Engineer: How does a small helical protein grip a patch of strands and loops made mostly of nonpolar and aromatic residues, with few charges to pair with? That is the problem at this site on TcdA, a toxin of Clostridioides difficile.

The target sequence is: MHHHHHHTGWVTIDGRRYYFEPNTAIGANGYKIIDNKNFYFRNGLPQIGVFKGPNGFEYFAPANTDANNIDGQAIRYQNRFLHLLGNIYYFGNNSKAVTGWQTINGNMYYFMPDTAMAAAGGLFEIDGVIYFFGVDGVKAPGIY

The starting minibinder, 90 residues long, is: GDDEEFARLERRYLRLARRTDGASDDTDEDDLVALAAELFDNFESLVRLYIRLKRKGASAETLDTVYDVIRRNYNAYDENKGRIRRRRAR

Modelled complex:
């Protein structure tokens, strides 16, 4: 009688796990905390990548990247670079991606504030000044 | 004008690139330092030209052409800087 065609919470459809909001049965969107785990959803599907939450950018990782995390769960990721789909990020001690000008191991980088992606592989205009960054995100010497 | 300046900077880059291809970590350090300095000077001139062309509203095709030389020039500079660092770390 009840429950044969409604979906709330975690539901597997064609081998993918979706999350549907309990009150509306609409696929979740954006940053959500579920059972003390952080996710970023698009139409119910947990996304893999670097996305902004209330406290900064987090790494939402594939399953089993850190211990037994599930797909799209934000993980602990500290004091290291992340290279993901051609983009470069750096995560500090708080497991958030840094933004803005940063000096890391003696090199200068600029991580764009809206994505946390490093400026890399060319010319970028930042606050009216043009800089060149190598493919590794390192700023060329000099100011233009 | 700007076309003549770009042709000059591109020719200089090509000469410096050939010197870079003929060098190695074992090339005399003074020669590597001079090569890196010449590459950096040419790189700066190319970047200033790019900025001037962009401000003048140059076509995307023109800007892309200059931009490609900038990237190649910087890569050659960076390669020789790496050679110097590795020699000094021995």
């Amino acid at each position: 009688m009840h429950h044969h065609h409604h979906h709330t919470g975690w539901v597997t459809i064609d081998g993918r796990r979706y999350y549907f909001e309990p009150n509306t049965a609409i696929g979740a969107n954006g940053y959500k905390i579920i059972d003390n785990k952080n996710f970023y959803f698009r139409n119910g599907l947990p996304q893999i990548g670097v996305f902004k939450g209330p406290n900064g950018f987090e790494y939402f990782a594939p399953a089993n990247t850190d211990a037994n995390n599930i797909d799209g769960q934000a993980i602990r990721y500290q004091n290291r670079f992340l290279h993901l789909l051609g983009n470069i990020y750096y995560f500090g001690n708080n497991s958030k991606a840094v933004t803005g000008w940063q000096t890391i191991n003696g090199n200068m980088y600029y991580f764009m504030p809206d994505t946390a992606m490093a400026a890399a592989g060319g010319l970028f205009e930042i606050d009216g000044v043009i800089y060149f960054f190598g493919v590794d995100g390192v700023k060329a010497p000099g100011i233009y | 004008g700007d076309d003549e300046e770009f042709a000059r900077l591109e020719r200089r880059y090509l000469r410096l690139a050939r010197r870079t291809d003929g060098a190695s970590d074992d090339t005399d350090e003074d020669d590597l330092v001079a090569l890196a300095a010449e590459l950096f000077d040419n790189f700066e001139s190319l970047v200033r030209l790019y900025i001037r062309l962009k401000r003048k509203g140059a076509s995307a095709e023109t800007l892309d052409t200059v931009y490609d030389v900038i990237r190649r020039n910087y890569n050659a500079y960076d390669e020789n800087k790496g050679r110097i660092r590795r020699r000094r770390a021995r």

Analyst: All the structures and effects on binding here are computed, not measured. The binder meets the target with its second and third helices. Each candidate is compared with the reference, meaning the best design so far.

Engineer: The first replacement is arginine 71 to leucine, in helix 3. The arginine lies against the target's Phe132.

Analyst: This candidate is predicted to bind better and becomes the reference. Leu71 keeps the Phe132 contact, although the binder's Tyr67 loses touch with the target's Gly122. Leucine probably suits the aromatic ring by covering it without bringing a charge along.

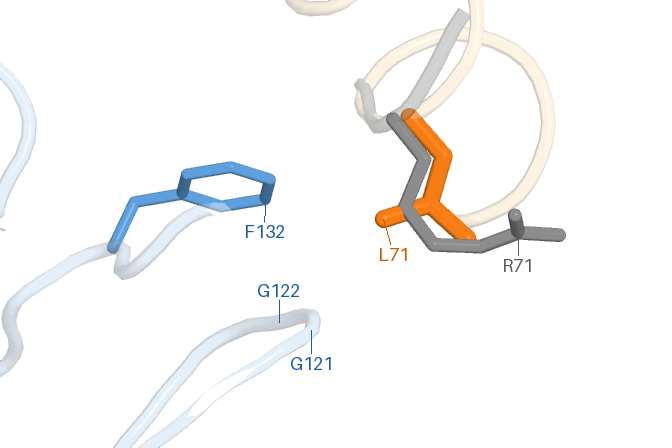
Arginine 71 to leucine near Gly121, Gly122 and Phe132, with the old side chain gray, the new one orange and target residues blue. Dashes in these pictures mark polar contacts in a single prediction; only those that persist from model to model count as bonds in the text.

Engineer: What about leucine 71 to glutamine, at that same contact with Phe132?

Analyst: Predicted binding is much weaker, and no reliable bound arrangement emerges. Arginine could at least offer the ring a long hydrocarbon stem, whereas glutamine may put its polar amide right against it. Leu71 stays.

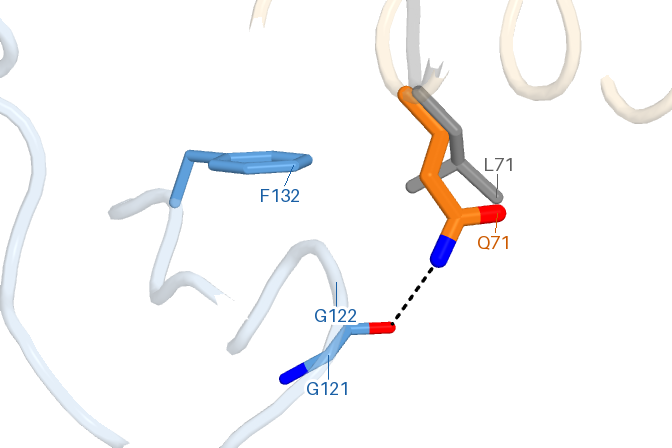
Leucine 71 to glutamine near the target's Gly121, Gly122 and Phe132.

Engineer: In helix 2, take valine 47 to glutamate. In the reference, the valine rests on the target's Leu123.

Analyst: It underperforms badly in silico, leaving the binder's placement uncertain. A carboxylate pressed against leucine would likely shed water with no polar partner to compensate.

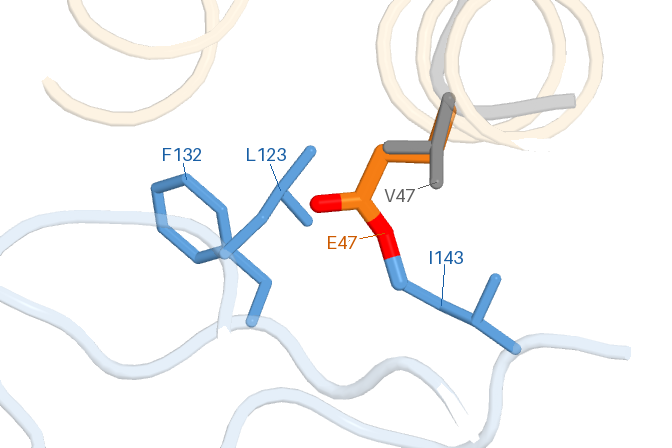
Valine 47 to glutamate near the target's Leu123, Phe132 and Ile143.

Engineer: And tyrosine 77 to leucine? That helix 3 tyrosine only grazes the target's Pro141.

Analyst: The predicted effect is negative. Leu77 makes no lasting contact with the target, while the binder's Phe43 picks up the target's Ile143. The tyrosine may matter more than its light touch suggests, perhaps by supporting neighboring side chains.

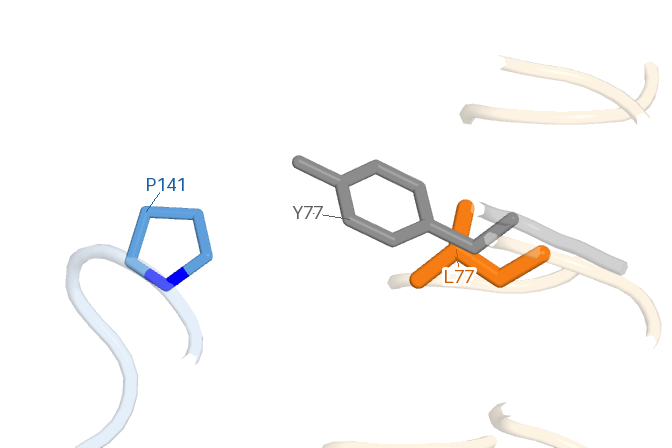
Tyrosine 77 to leucine near the target's Pro141.

Engineer: Glutamate 44 to lysine reverses a charge on helix 2, where the glutamate brushes the target's Gly142 and Tyr144.

Analyst: Predicted binding is essentially unchanged, so the reference stands. Lys44 settles against the target's Ile143, as do the binder's Phe43 and Val47. Those added contacts bring no evident benefit, and charge alone seems not to decide much here.

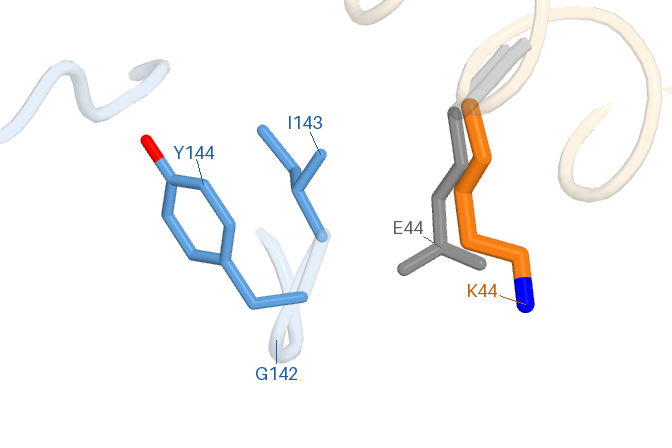
Glutamate 44 to lysine near the target's Gly142, Ile143 and Tyr144.

Engineer: How does tyrosine 13 to phenylalanine fare? It sits in helix 1, without any persistent target contact.

Analyst: The candidate performs about equally in silico and is not kept. Phe13 also stays clear of the target, so the missing hydroxyl presumably has no role at the interface.

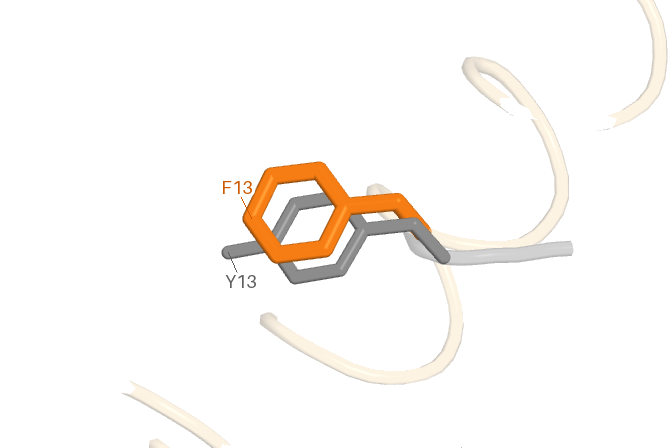
Tyrosine 13 to phenylalanine, with no target residue close enough to draw.

Engineer: Consider phenylalanine 43 to isoleucine. This helix 2 ring lies against the target's Phe132 and Ala140.

Analyst: That is a far poorer predicted binder, with no dependable model of the complex. Isoleucine is nonpolar too, but it is shorter and branches near the backbone, so it probably cannot fill the space of a flat ring.

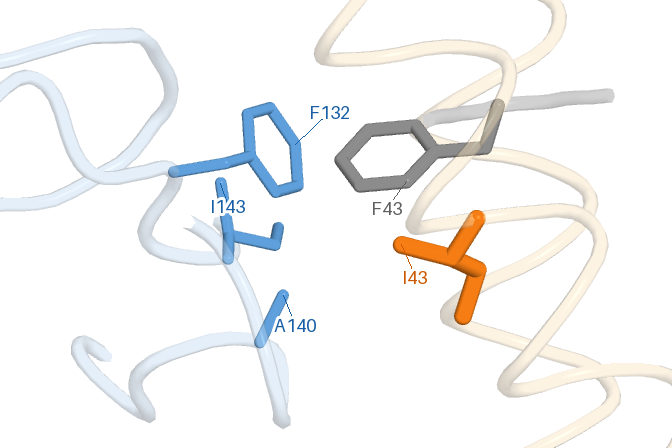
Phenylalanine 43 to isoleucine near the target's Phe132, Ala140 and Ile143.

Engineer: Valine 47 to alanine shortens the side chain that touches the target's Leu123. What happens?

Analyst: It is predicted to bind much worse, and its position on the target is unresolved. Alanine likely leaves a gap. Together with the glutamate result, this suggests that position 47 needs both nonpolar character and enough bulk.

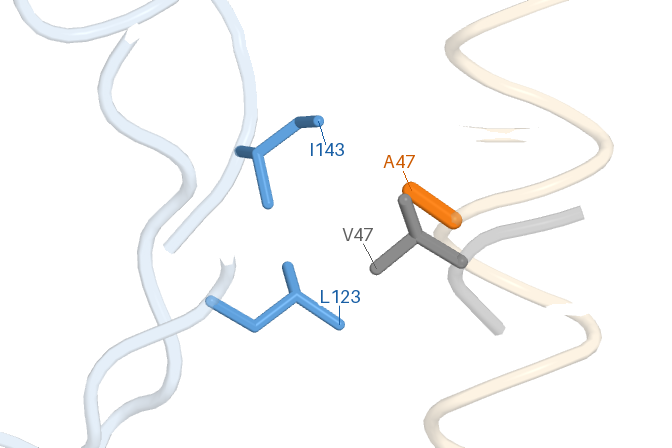
Valine 47 to alanine near the target's Leu123 and Ile143.

Engineer: What of glutamate 44 to valine, at that light contact with the target's Gly142 and Tyr144?

Analyst: The predicted effect is neutral, and the glutamate remains. Val44 and the binder's Phe43 both come to rest on Tyr144. As with lysine, extra packing at this edge does not appear to be enough for a gain.

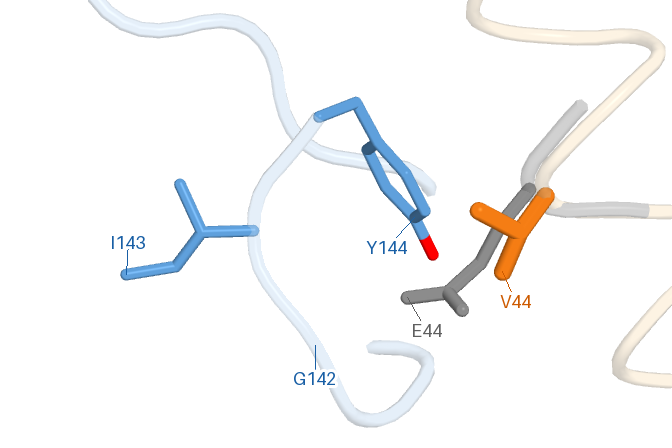
Glutamate 44 to valine near the target's Gly142, Ile143 and Tyr144.

Engineer: Then there is tyrosine 77 to arginine, replacing the ring that skims the target's Pro141.

Analyst: The predicted effect is strongly negative. Arg77 finds no steady partner on the target, and the interface shifts. The binder's Leu71 leaves Phe132 and its Phe43 gains Ile143. Its Tyr67 moves a hydrogen bond from the target's Leu123 backbone to that of Gly121, and touches Gly122. Tyr77 may help seat helix 3, though the contacts do not show how.

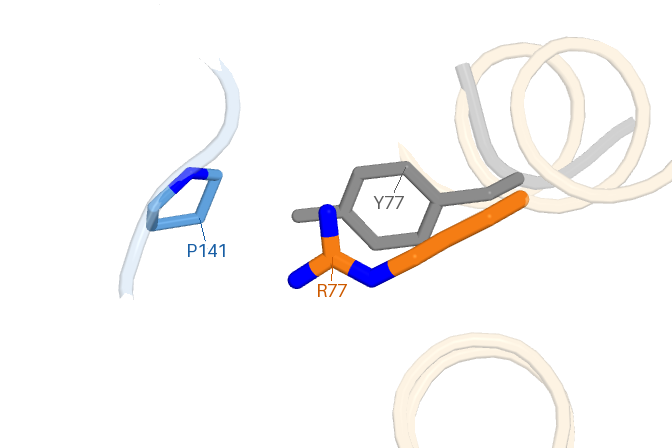
Tyrosine 77 to arginine near the target's Pro141.

Engineer: Also in helix 3, Tyr74 spans the target's Phe132, Gly134 and Ala140. What does tyrosine 74 to leucine do?

Analyst: Predicted binding becomes far weaker, with no trustworthy placement of the binder. Glycine and alanine leave a shallow surface that a long, flat side chain can cover, and leucine probably falls short of it.

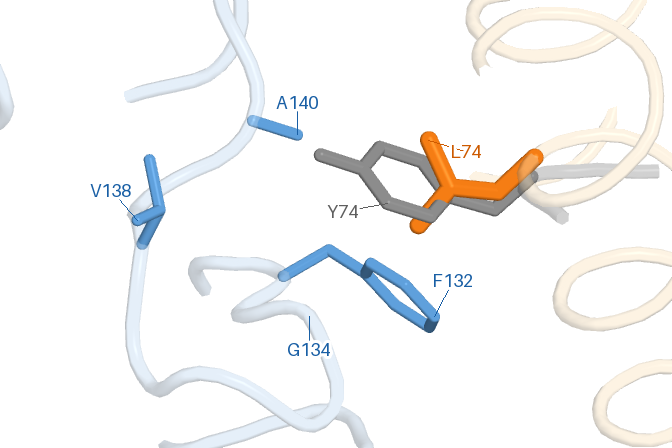
Tyrosine 74 to leucine near the target's Phe132, Gly134, Val138 and Ala140.

Engineer: Phenylalanine 43 to tyrosine adds a hydroxyl to the ring that meets the target's Phe132 and Ala140.

Analyst: The candidate underperforms by a wide margin in silico and yields no convincing complex. The hydroxyl may be crowded, or buried without a partner. Given the isoleucine result, this position seems to need phenylalanine's particular shape as well as its nonpolar surface.

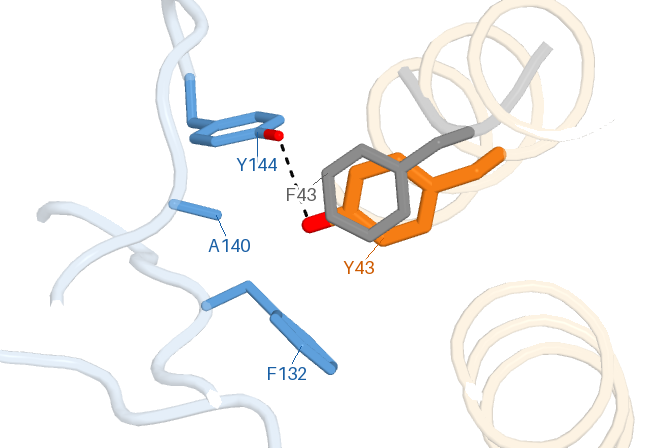
Phenylalanine 43 to tyrosine near the target's Phe132, Ala140 and Tyr144.

Engineer: How about tyrosine 74 to arginine, again at the contact with the target's Phe132, Gly134 and Ala140?

Analyst: It is predicted to bind worse, though the drop is smaller than with leucine. Arg74 retains Phe132 but gives up Gly134 and Ala140. Its length and flat tip may partly imitate tyrosine without covering the same area.

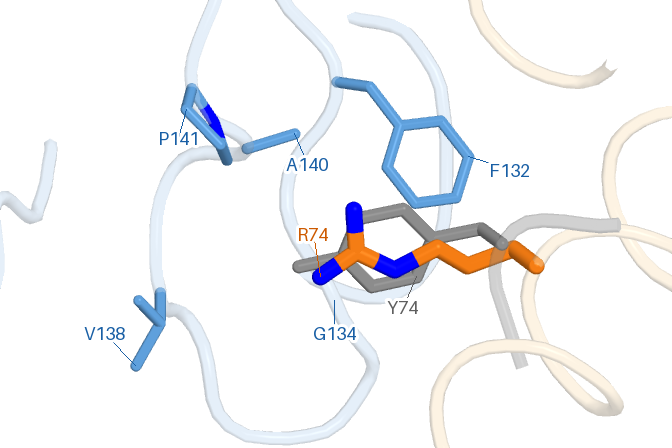
Tyrosine 74 to arginine near the target's Phe132, Gly134, Val138, Ala140 and Pro141.

Engineer: Isoleucine 51 to leucine moves a branch point in helix 2. The isoleucine sits against the target's Ile130.

Analyst: This one outperforms the reference in silico and takes its place, carrying Leu71 along. Leu51 still meets Ile130, while the binder's Phe43 loses the target's Ala140. The contacts do not explain the gain; leucine may fit more comfortably, and it generally favors a helix more than isoleucine does.

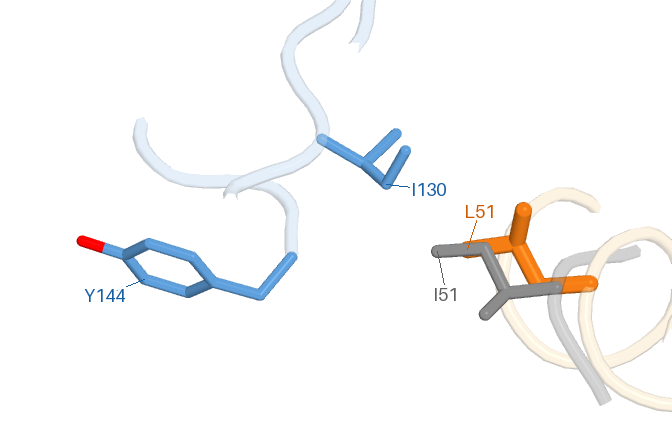
Isoleucine 51 to leucine near the target's Ile130 and Tyr144.

Engineer: What about leucine 14 to glutamate? That helix 1 leucine has no regular contact with the target.

Analyst: The predicted effect is negligible, so Leu14 stays. Glu14 does not engage the target either, although the binder's Val47 slips off the target's Leu123. Distance from the interface probably explains the tolerance, which says little about the binder's own stability.

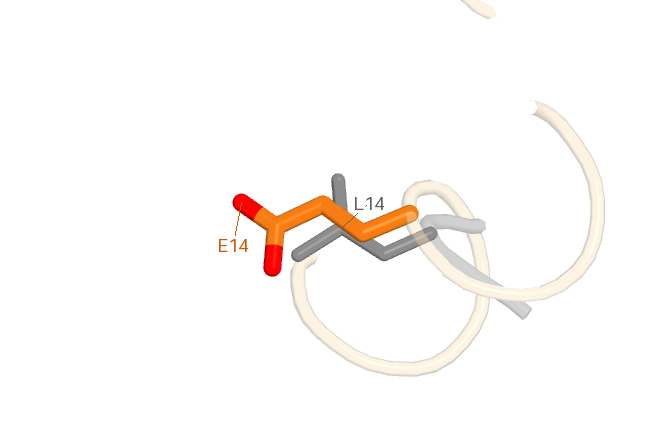
Leucine 14 to glutamate, with no target residue close enough to draw.

Engineer: Take tyrosine 67 to asparagine, in helix 3. The tyrosine leans on the target's Leu123 and hydrogen bonds to its backbone.

Analyst: The result is a poorer predicted binder. Asn67 loses both interactions and just brushes the target's Gly121 and Gly122. Elsewhere, the binder's Phe43 gains Ala140 and Tyr144, and its Leu71 gains Gly121, without making up the loss. Asparagine can form hydrogen bonds, but seems too short to make this one.

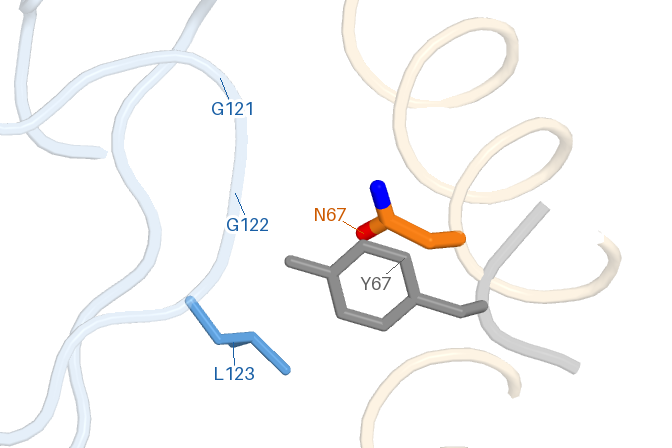
Tyrosine 67 to asparagine near the target's Gly121, Gly122 and Leu123.

Engineer: Helix 2 also reaches the target's Leu123, through Tyr50. How does tyrosine 50 to methionine compare?

Analyst: It is predicted to bind far worse, and no bound orientation can be trusted. A thin, flexible methionine probably cannot supply the broad, rigid face that the ring presents to Leu123.

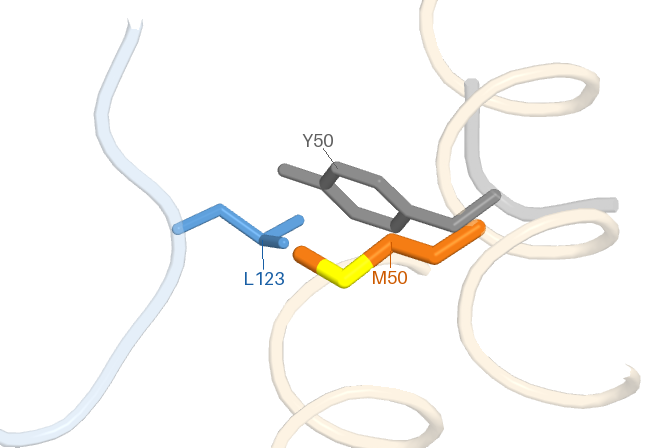
Tyrosine 50 to methionine near the target's Leu123.

Engineer: And phenylalanine 40 to methionine, where a helix 2 ring rests on the target's Pro141?

Analyst: Predicted binding is weaker. Met40 still touches Pro141, and the binder's Phe43 regains the target's Ala140. Aromatic faces stack well against proline rings, so methionine likely keeps a less favorable version of the contact.

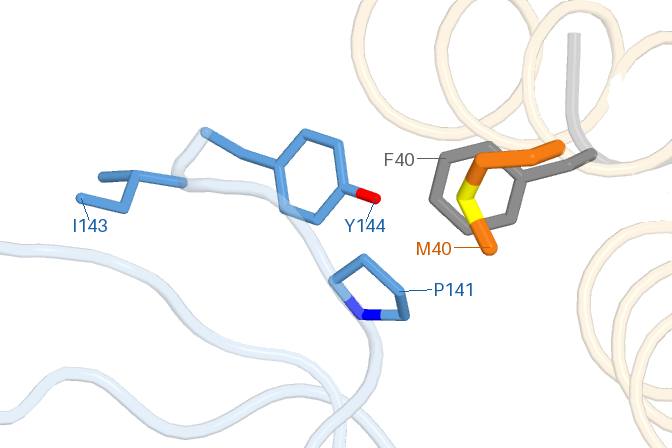
Phenylalanine 40 to methionine near the target's Pro141, Ile143 and Tyr144.

Engineer: Glutamate 44 to aspartate keeps the charge on a shorter side chain. In the current reference, the glutamate lies against the target's Ile143.

Analyst: The predicted effect is positive, and this candidate becomes the reference. Asp44 hydrogen bonds to the target's Tyr144 and rests against it, while the binder's Arg48 and Leu51 also gain contact with that tyrosine. The shorter chain plausibly places its carboxylate for a bond that glutamate, lysine and valine do not make.

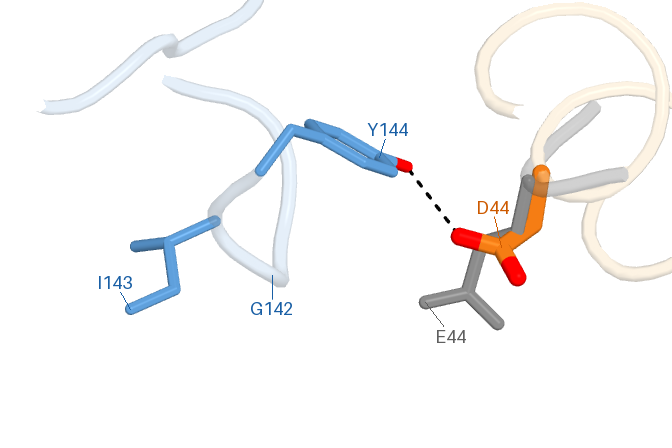
Glutamate 44 to aspartate near the target's Gly142, Ile143 and Tyr144.

Engineer: Which design comes out best overall?

Analyst: The one combining arginine 71 to leucine, isoleucine 51 to leucine and glutamate 44 to aspartate. It is predicted to bind far better than the starting design, with a confidently modelled interface.

Its sequence is: GDDEEFARLERRYLRLARRTDGASDDTDEDDLVALAAELFDNFDSLVRLYLRLKRKGASAETLDTVYDVILRNYNAYDENKGRIRRRRAR

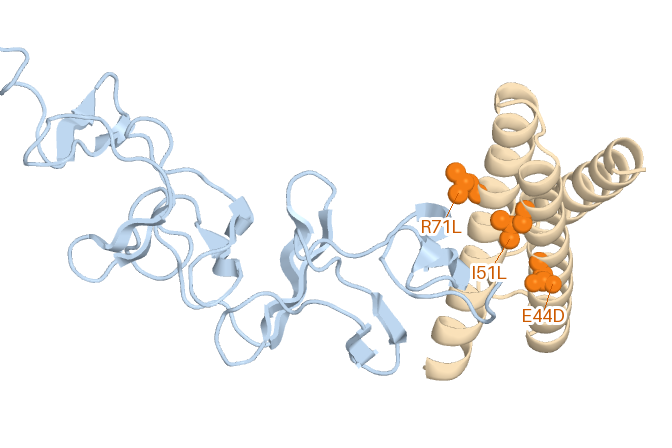
The whole final complex, with the target pale blue, the binder pale orange and side chains that differ from the start as orange spheres.

Engineer: So what does this target want from a binder?

Analyst: The predictions favor close, largely nonpolar packing around the target's Phe132, supplied by the binder's Phe43, Ile70, Leu71 and Tyr74. Position 43 does best with a plain phenyl ring, 71 with leucine and 74 with a broad tyrosine, while Ile70 is untested. The target's Leu123 is best served by the binder's Val47, Tyr50 and Tyr67, the last adding a hydrogen bond to the target backbone.

Around that center, they favor leucine at binder position 51 against Ile130, an aromatic ring at 40 against Pro141, and aspartate at 44 to hydrogen bond with Tyr144. The binder's Tyr77 is worth keeping despite its slight contact, whereas positions 13 and 14 tolerate the replacements tried.

They argue against polar groups at 43, 47 or 71, against shrinking Val47, and against trading interface rings for smaller or more flexible side chains. The binder's Asp78 also lies near the target's Asp136, a possible repulsion that no candidate tests. Throughout, the predictions favor a well-fitted contact over simply touching more of the target.